Sequence changes in a minibinder against a Vagococcus transcriptional regulatory protein

The target was a transcriptional regulatory protein from Vagococcus.

Target sequence: MTILIIEDDPMVATLNQQFVENISPKCQIENVRQTKDGLNIIQKEKVRLILLDVYLPEQTGLEFLKELHELGINIPVILITAADDMHTLEEALKHNVIDYLIKPFTFERLKKAFQKFEILDKMTDKKTTTNQQALDAFFNHMPNNKVDSHDEEKLPKGLSRLTFSKVIQGIEKIPQPFSTENLSKEIGLSRISTKKYITFLTEILVLIETMQYQEIGRPITLYRLVDDYEEKVREYL

Starting binder sequence: MTEEEKLRLLIEFFDYYAEFAKKARTPRERRRAYYYEEYIKSLAEAYIDQYDDEEFKRGLRELLERFDEVEQ

Modelled complex:
Amino acid sequence: MTILIIEDDPMVATLNQQFVENISPKCQIENVRQTKDGLNIIQKEKVRLILLDVYLPEQTGLEFLKELHELGINIPVILITAADDMHTLEEALKHNVIDYLIKPFTFERLKKAFQKFEILDKMTDKKTTTNQQALDAFFNHMPNNKVDSHDEEKLPKGLSRLTFSKVIQGIEKIPQPFSTENLSKEIGLSRISTKKYITFLTEILVLIETMQYQEIGRPITLYRLVDDYEEKVREYL
Amino acid sequence: MTEEEKLRLLIEFFDYYAEFAKKARTPRERRRAYYYEEYIKSLAEAYIDQYDDEEFKRGLRELLERFDEVEQ
Repeated sequence: MTILIIEDDPMVATLNQQFVENISPKCQIENVRQTKDGLNIIQKEKVRLILLDVYLPEQTGLEFLKELHELGINIPVILITAADDMHTLEEALKHNVIDYLIKPFTFERLKKAFQKFEILDKMTDKKTTTNQQALDAFFNHMPNNKVDSHDEEKLPKGLSRLTFSKVIQGIEKIPQPFSTENLSKEIGLSRISTKKYITFLTEILVLIETMQYQEIGRPITLYRLVDDYEEKVREYL
Repeated sequence: MTEEEKLRLLIEFFDYYAEFAKKARTPRERRRAYYYEEYIKSLAEAYIDQYDDEEFKRGLRELLERFDEVEQ
């Protein structure tokens, strides 16, 4: 199975390759820096999945998606983009995009996207067996069947219910939007520990992540509490 | 790759990141440094969660602590 990574930053491409190798050690990985080289690989090999960065130097990932559609190429795509582009989401919905990742993403988030691909790949690769069980697994794995049923009282490993409550109370007290450091100082928790809670809260759609770019210094990641967050957090308290 | 080779590769990524972050001036360069930092951290954390070798995990935790040295 060949997985194509299209990423113009060699460091990021190598890191993404390590993520994918950790998830699927037996896959073949092709790294290219430009979409034209990606298209060459698609024409030479059976590419089963594309990890596609939106922001590429000569042709955007979105333009490449349109080109693949016009050529009749129906390879599943995991789209990778910077935060803040609703236009990117609209285009992703029109094409064969199975997931949409905002940079920087965690290993666990990529693993979830890869699980969607693996289910689809098994279904399409085994033409001799139409399997109701496989179809049911795919649709039950999709968030829309489970979004309303966060009825399990489960926090990720390493998070505690008591601290989770303190984190929510701290977020309610600080000005919006806030940084990891702002929250860390408010609740008296390390930045690393605080980030674990923020990551979880972002995953369950309690927080929205934005990035503020500055002329001097590192870009600042900011978080904002969604209006209807109380319903979403109730099951974890 | 062996656990020792994985740790060595992450240390190489960190060294590259640290030098890049010191020299980063434009918003695009700072954004790239931020992505490097977060990806390296995430991969190290994934290895800590997956592997049982305590010497390997100790090396990964020590690497994670080094990011505080770059945040000037």

All structures and binding effects described here were computed, not measured.

1. The first mutant changed the binder's L to Y at position 9, Y to L at position 34 and V to Y at position 70. L9 had touched target Q18, Y34 had lain against target P104, M211 and P219 while hydrogen-bonding to T221, and V70 had no stable partner. The target was predicted to find this mutant a far looser partner. No reliable complex emerged, although leucine's lack of a ring and hydroxyl may have contributed.

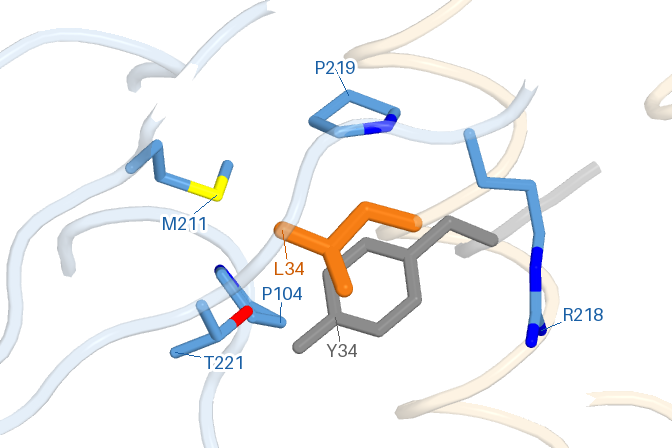
Y to L at position 34, with the old side chain gray, the new one orange and target P104, M211, P219 and T221 blue. Throughout, dashed lines are the polar contacts of just the one model drawn; a bond that most other predictions lack is treated as absent in the text.

2. The starting design next received Y to W at position 16, I to E at position 40 and S to A at position 42. Y16 had touched target M11, I40 target M11 and L15, and S42 target F19, with a hydrogen bond to the F107 backbone. Predicted binding worsened greatly. The binder could not be placed with confidence, plausibly because a carboxylate suited nonpolar neighbors poorly and alanine lacked serine's hydroxyl.

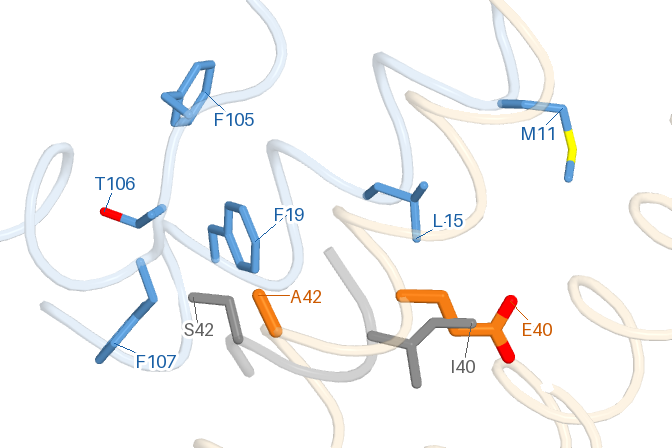
S to A at position 42 and I to E at position 40, near target M11, L15, F19 and F107.

3. This mutant combined Y to H at position 36, L to V at position 43 and Q to M at position 50. Y36 had hydrogen-bonded to target D9 and covered M11 and V12, L43 had met target Q18 and F19, and Q50 had hydrogen-bonded to target N22. With these changes introduced, computed affinity fell sharply. H36 kept the hydrogen bond but lost target M11, V43 exchanged target Q18 for L15, and M50 touched target N22 and F107. The smaller residues at 36 and 43 may have covered the target helix less well.

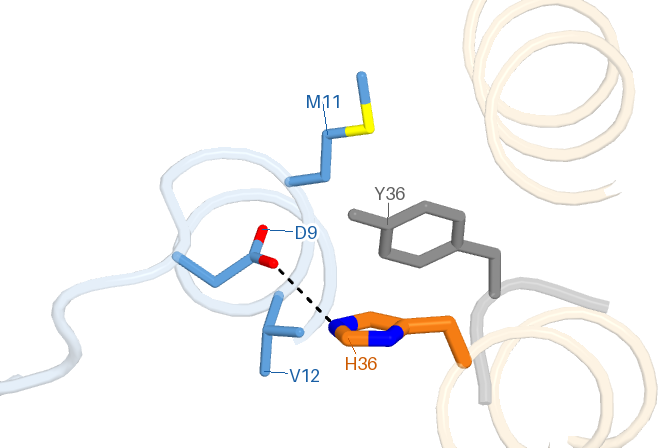
Y to H at position 36, near target D9, M11 and V12.

4. The changes were M to G at position 1, R to W at position 31 and D to G at position 68. M1 had grazed target Q18, R31 had hydrogen-bonded to target Y213, and D68 had formed a salt bridge with target R191. Predicted affinity, relative to the starting design, decreased greatly. W31 reached target A82, M211, Y213 and P219, while neither glycine held a contact. The added packing perhaps failed to repay the lost polar interactions and a flexible glycine in the binder's third helix.

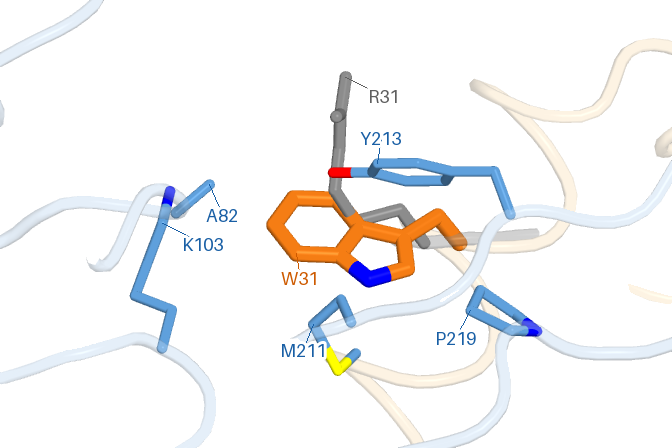
R to W at position 31, near target A82, M211, Y213 and P219.

5. This mutant carried F to Y at position 20, R to K at position 30 and E to P at position 71. F20 had no stable partner, R30 had hydrogen-bonded to the backbone of target Q214, E215 and G217, and E71 had paired with target R191 and R218. The target was predicted to find it a tighter partner, and it became the working design. K30 rested against target I216 and G217, Y20 and P71 made no lasting contact, and binder F13 gained target Q18. With several polar interactions lost, the contacts did not explain the gain.

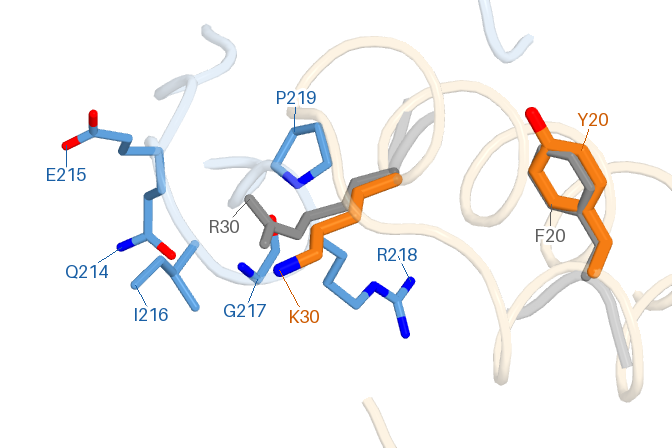
R to K at position 30 and F to Y at position 20, with target Q214 through P219.

6. The working design received F to I at position 13, K to Y at position 30 and L to W at position 43. F13 had covered target M11, T14, L15 and Q18, K30 target I216 and G217, and L43 target Q18 and F19. Modelled binding worsened severely. No dependable arrangement was found; tryptophan may have been too bulky, or isoleucine a poor substitute for a broad ring.

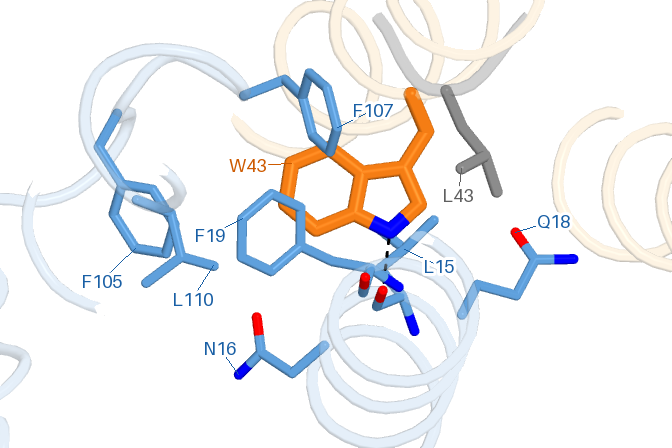
L to W at position 43, near target L15, Q18, F19 and F107.

7. The changes were Y to I at position 35, Y to Q at position 39 and I to L at position 40. Y35 had touched target K103 and P104, Y39 target V12, L15, F19, P104 and F105, and I40 target M11 and L15. With these introduced, predicted affinity held about steady, and the mutant was not adopted. The binder shifted, with I35 retaining target K103, Q39 target P104 and F105, and L40 both earlier partners. Neither aromatic ring appeared essential.

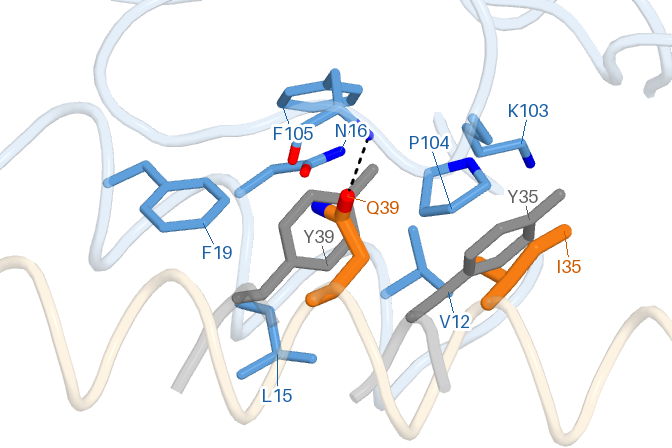
Y to Q at position 39 and Y to I at position 35, near target V12, K103, P104 and F105.

8. This mutant combined F to Y at position 13, Y to Q at position 39 and Y to H at position 47. F13 had covered target M11, T14, L15 and Q18, Y39 had bridged the target's L15 helix and P104 loop, and Y47 had touched target N22. Computed affinity was roughly maintained relative to the working design, which was retained. Y13 and Q39 hydrogen-bonded to the target backbone at T14 and F105, respectively, and H47 to target N22. These bonds may only have offset reduced packing and the cost of shedding water.

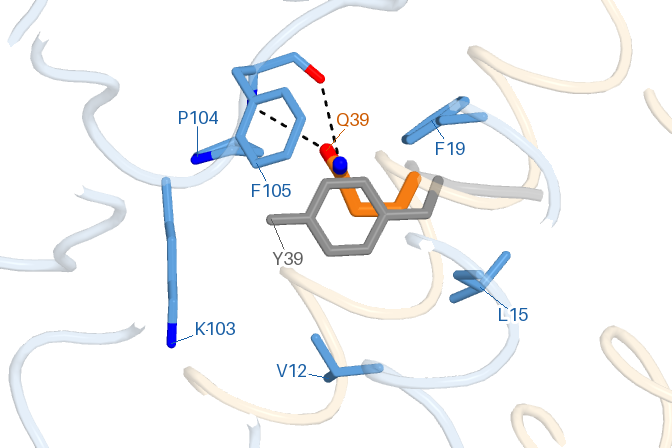
Y to Q at position 39, near target F19, P104 and F105.

9. The changes were Y to F at position 34, I to M at position 40 and L to F at position 43. Y34 had met target P104, M211, R218 and P219 and hydrogen-bonded to T221; I40 had touched target M11 and L15, and L43 target Q18 and F19. The target was expected to find this a much looser partner. The complex could not be modelled reliably, leaving crowding at 43 and the missing hydroxyl at 34 as possible causes.

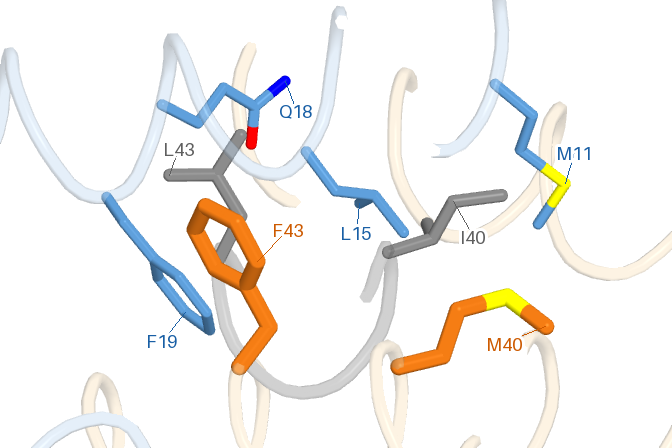
L to F at position 43 and I to M at position 40, near target M11, L15, Q18 and F19.

10. This mutant carried R to N at position 31, E to D at position 38 and E to H at position 45. R31 had touched target Y213, E38 had lain on target P104 with salt bridges to K195 and R218, and E45 had brushed target I192. Predicted binding worsened greatly. No trustworthy placement resulted; the shorter residues at 31 and 38 may have fallen short of their partners.

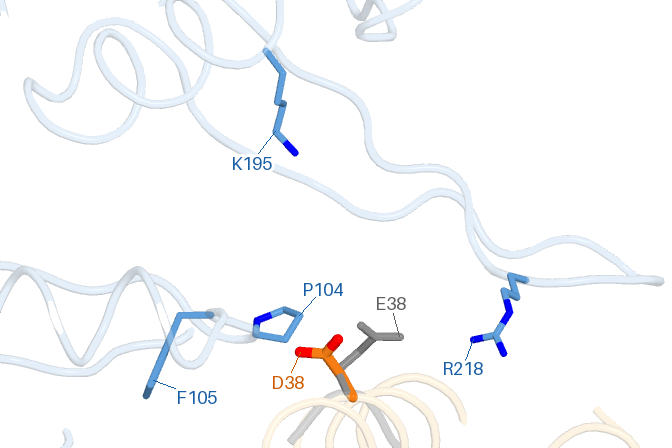
E to D at position 38, near target P104, K195 and R218.

11. The working design received K to Y at position 30, E to Q at position 37 and D to S at position 49. K30 had touched target I216 and G217, E37 had paired with target R218, and D49 had no regular partner. With these changes introduced, modelled affinity fell steeply. None of the new residues held a contact, and the shifted binder also lost the salt bridge from its E38 to target K195. Removing negative charge near a basic surface was a plausible cause.

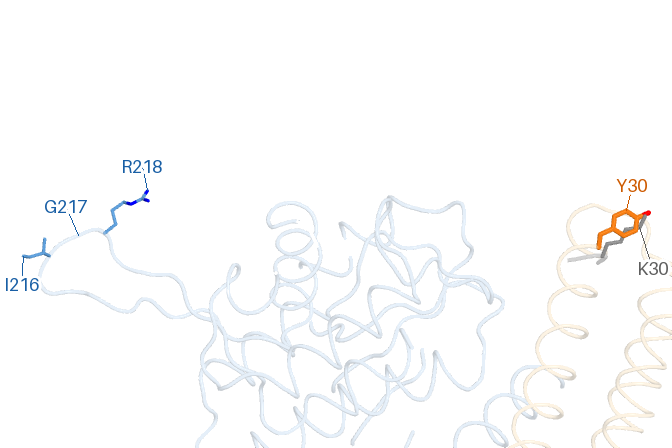
K to Y at position 30, with target I216, G217 and R218.

12. The changes were R to L at position 25, Y to F at position 34 and Q to M at position 72. R25 had grazed target E215, while Y34 and Q72 had hydrogen-bonded to target T221 and R218, respectively. Predicted affinity decreased relative to the working design. F34 kept target P104, M211 and P219 but lost T221 and R218, M72 touched target G217 and R218, and L25 had no stable partner. The lost side-chain hydrogen bonds may have mattered.

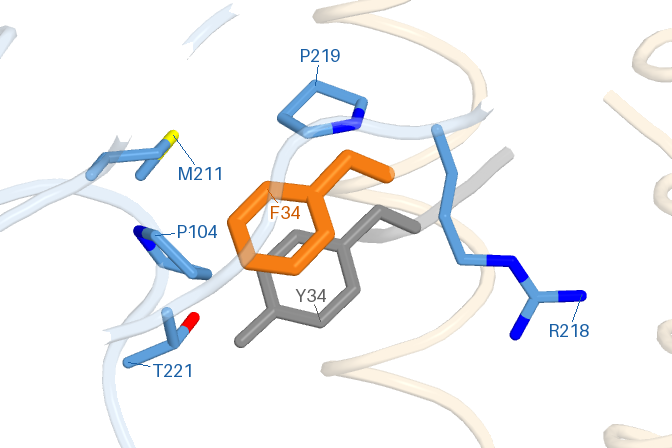
Y to F at position 34, near target P104, M211, P219 and T221.

13. This mutant combined R to P at position 32, Y to M at position 36 and D to H at position 49. R32 had formed salt bridges with target D8 and D9, Y36 had engaged target D9, M11 and V12, and D49 had no lasting contact. The target was predicted to find it a far weaker partner. Its position remained uncertain. Proline probably disturbed the binder's second helix, and neither it nor methionine could replace the polar bonds to the target aspartates.

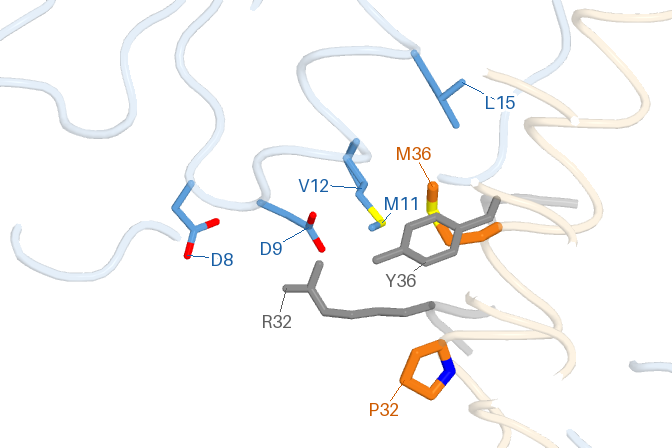
Y to M at position 36 and R to P at position 32, near target D8, D9, M11 and V12.

14. The changes were Y to I at position 35, Y to M at position 39 and Q to L at position 50. Y35 had touched target K103 and P104, Y39 target V12, L15, F19, P104 and F105, and Q50 had skimmed target N22 and F107. Predicted binding improved, and this mutant became the working design. After a shift, I35 touched target K103, M39 target V12, L15, P104 and F105, and L50 target N22 and F107. Binder Y47 and Y51 gained hydrogen bonds to target Q18 and N22, respectively. Flexible, nonpolar methionine probably suited the hydrophobic patch while leucine extended the packing, although no change was tested alone.

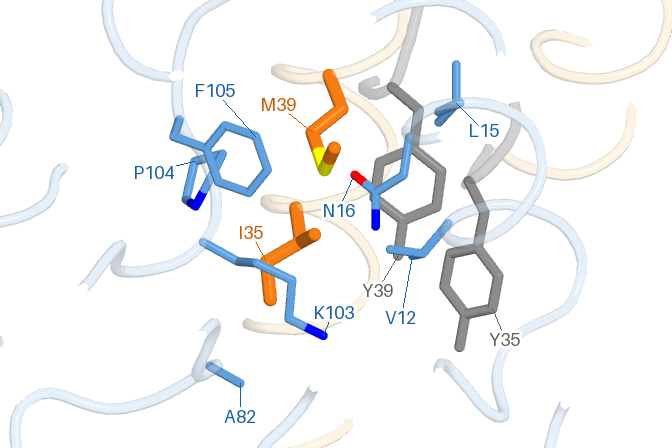
Y to M at position 39 and Y to I at position 35, near target V12, L15, K103, P104 and F105.

15. This mutant carried Y to V at position 16, Y to I at position 34 and I to F at position 35. The old residues had touched target M11, P104 and K103, respectively. With these changes introduced, computed affinity fell. V16 kept its partner, I34 had none, and F35 spread over target V12, K103, P104 and F105. The binder shifted and its M39 lost target P104 and F105, suggesting competition from the new ring.

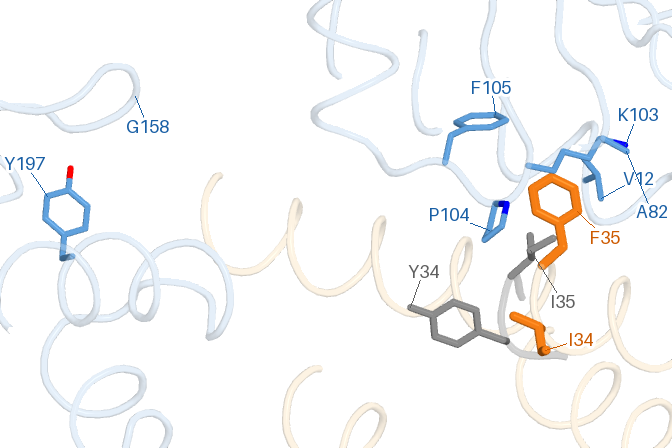
I to F at position 35 and Y to I at position 34, near target V12, K103, P104 and F105.

16. The changes were K to N at position 30, Y to F at position 36 and F to T at position 67. Of these residues, only Y36 had steadily engaged the target, at D9, M11 and V12. Predicted affinity decreased greatly relative to the working design. F36 retained only target M11, N30 touched target P219, and T67 had no stable partner. Losing the hydroxyl's bond to target D9 likely contributed, though mutant 3 suggested that this bond alone was insufficient.

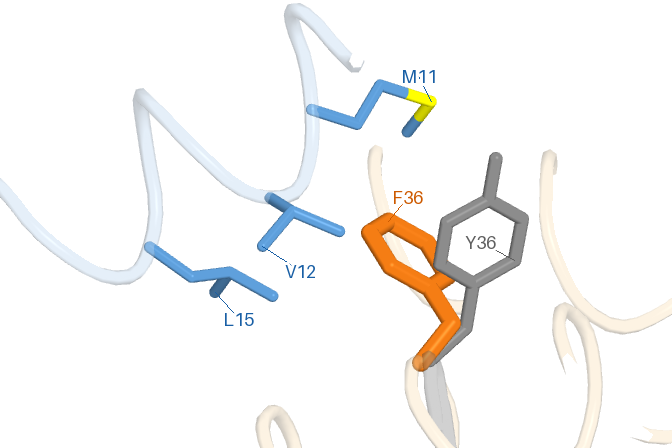
Y to F at position 36, near target M11, V12 and L15, with the old binder overlaid on the new pose.

17. This mutant combined I to F at position 35, I to M at position 40 and K to G at position 41. I35 had touched target K103, I40 target L15, and K41 target I192, close to the like-charged K196. The target was predicted to find it a looser partner. F35 reached target V12, K103 and P104, M40 met target M11 and L15, and G41 only grazed target I192. The binder shifted and its M39 again lost target P104, consistent with competition from F35; glycine may also have weakened the helix.

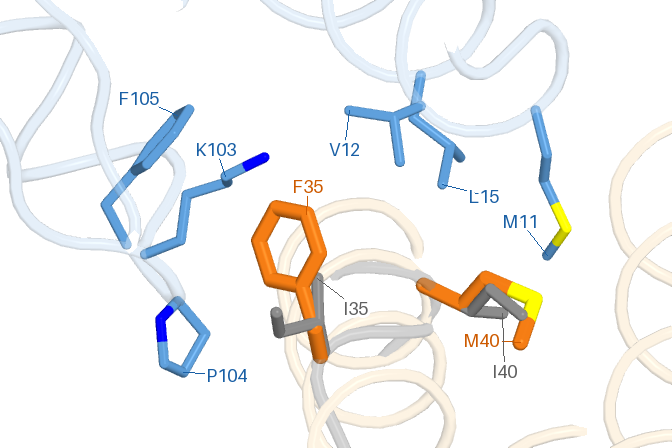
I to F at position 35 and I to M at position 40, near target M11, L15, K103 and P104, with the old binder overlaid on the new pose.

Mutant 14 was the best design overall, with predicted binding far better than at the start. It carried Y20, K30 and P71 from mutant 5, together with I35, M39 and L50.

Final binder sequence: MTEEEKLRLLIEFFDYYAEYAKKARTPREKRRAYIYEEMIKSLAEAYIDLYDDEEFKRGLRELLERFDEVPQ

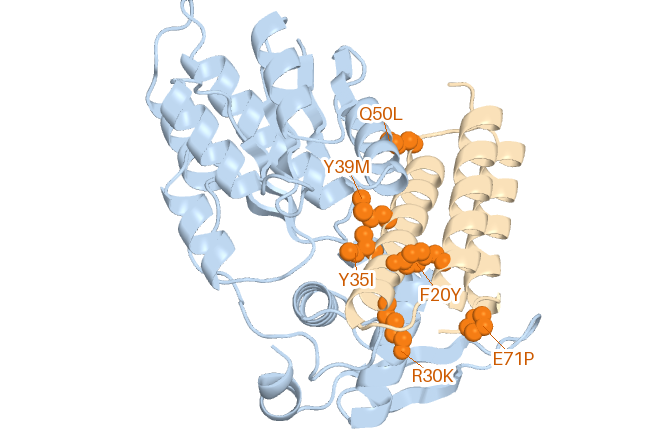
The final complex, with the target pale blue, the binder pale orange and side chains differing from the start as orange spheres.

Because changes came in groups, preferences at single positions remained inferences. The predictions favored an interface carried by the binder's second helix, supported by its F13 and Y16. Nonpolar binder M39, I40, L43, A46 and L50 covered target V12, L15, F19, P104, F105 and F107. Around them, the favored polar anchors were binder R32 and Y36 at target D9, binder R31 and S42 at the target backbone, binder E38 at target S193, and binder Y47 and Y51 at target Q18 and N22. Within the binder, the predictions preferred tyrosine at 34 and 36, leucine at 43, and isoleucine at 35 beside methionine at 39, while tolerating tyrosine at 13, glutamine at 39 and leucine at 40. They disfavored mutants with a smaller or aromatic residue at 43, phenylalanine at 35, negative charge at 40, a neutralized or shortened acid at 37 or 38, or proline or glycine within a helix.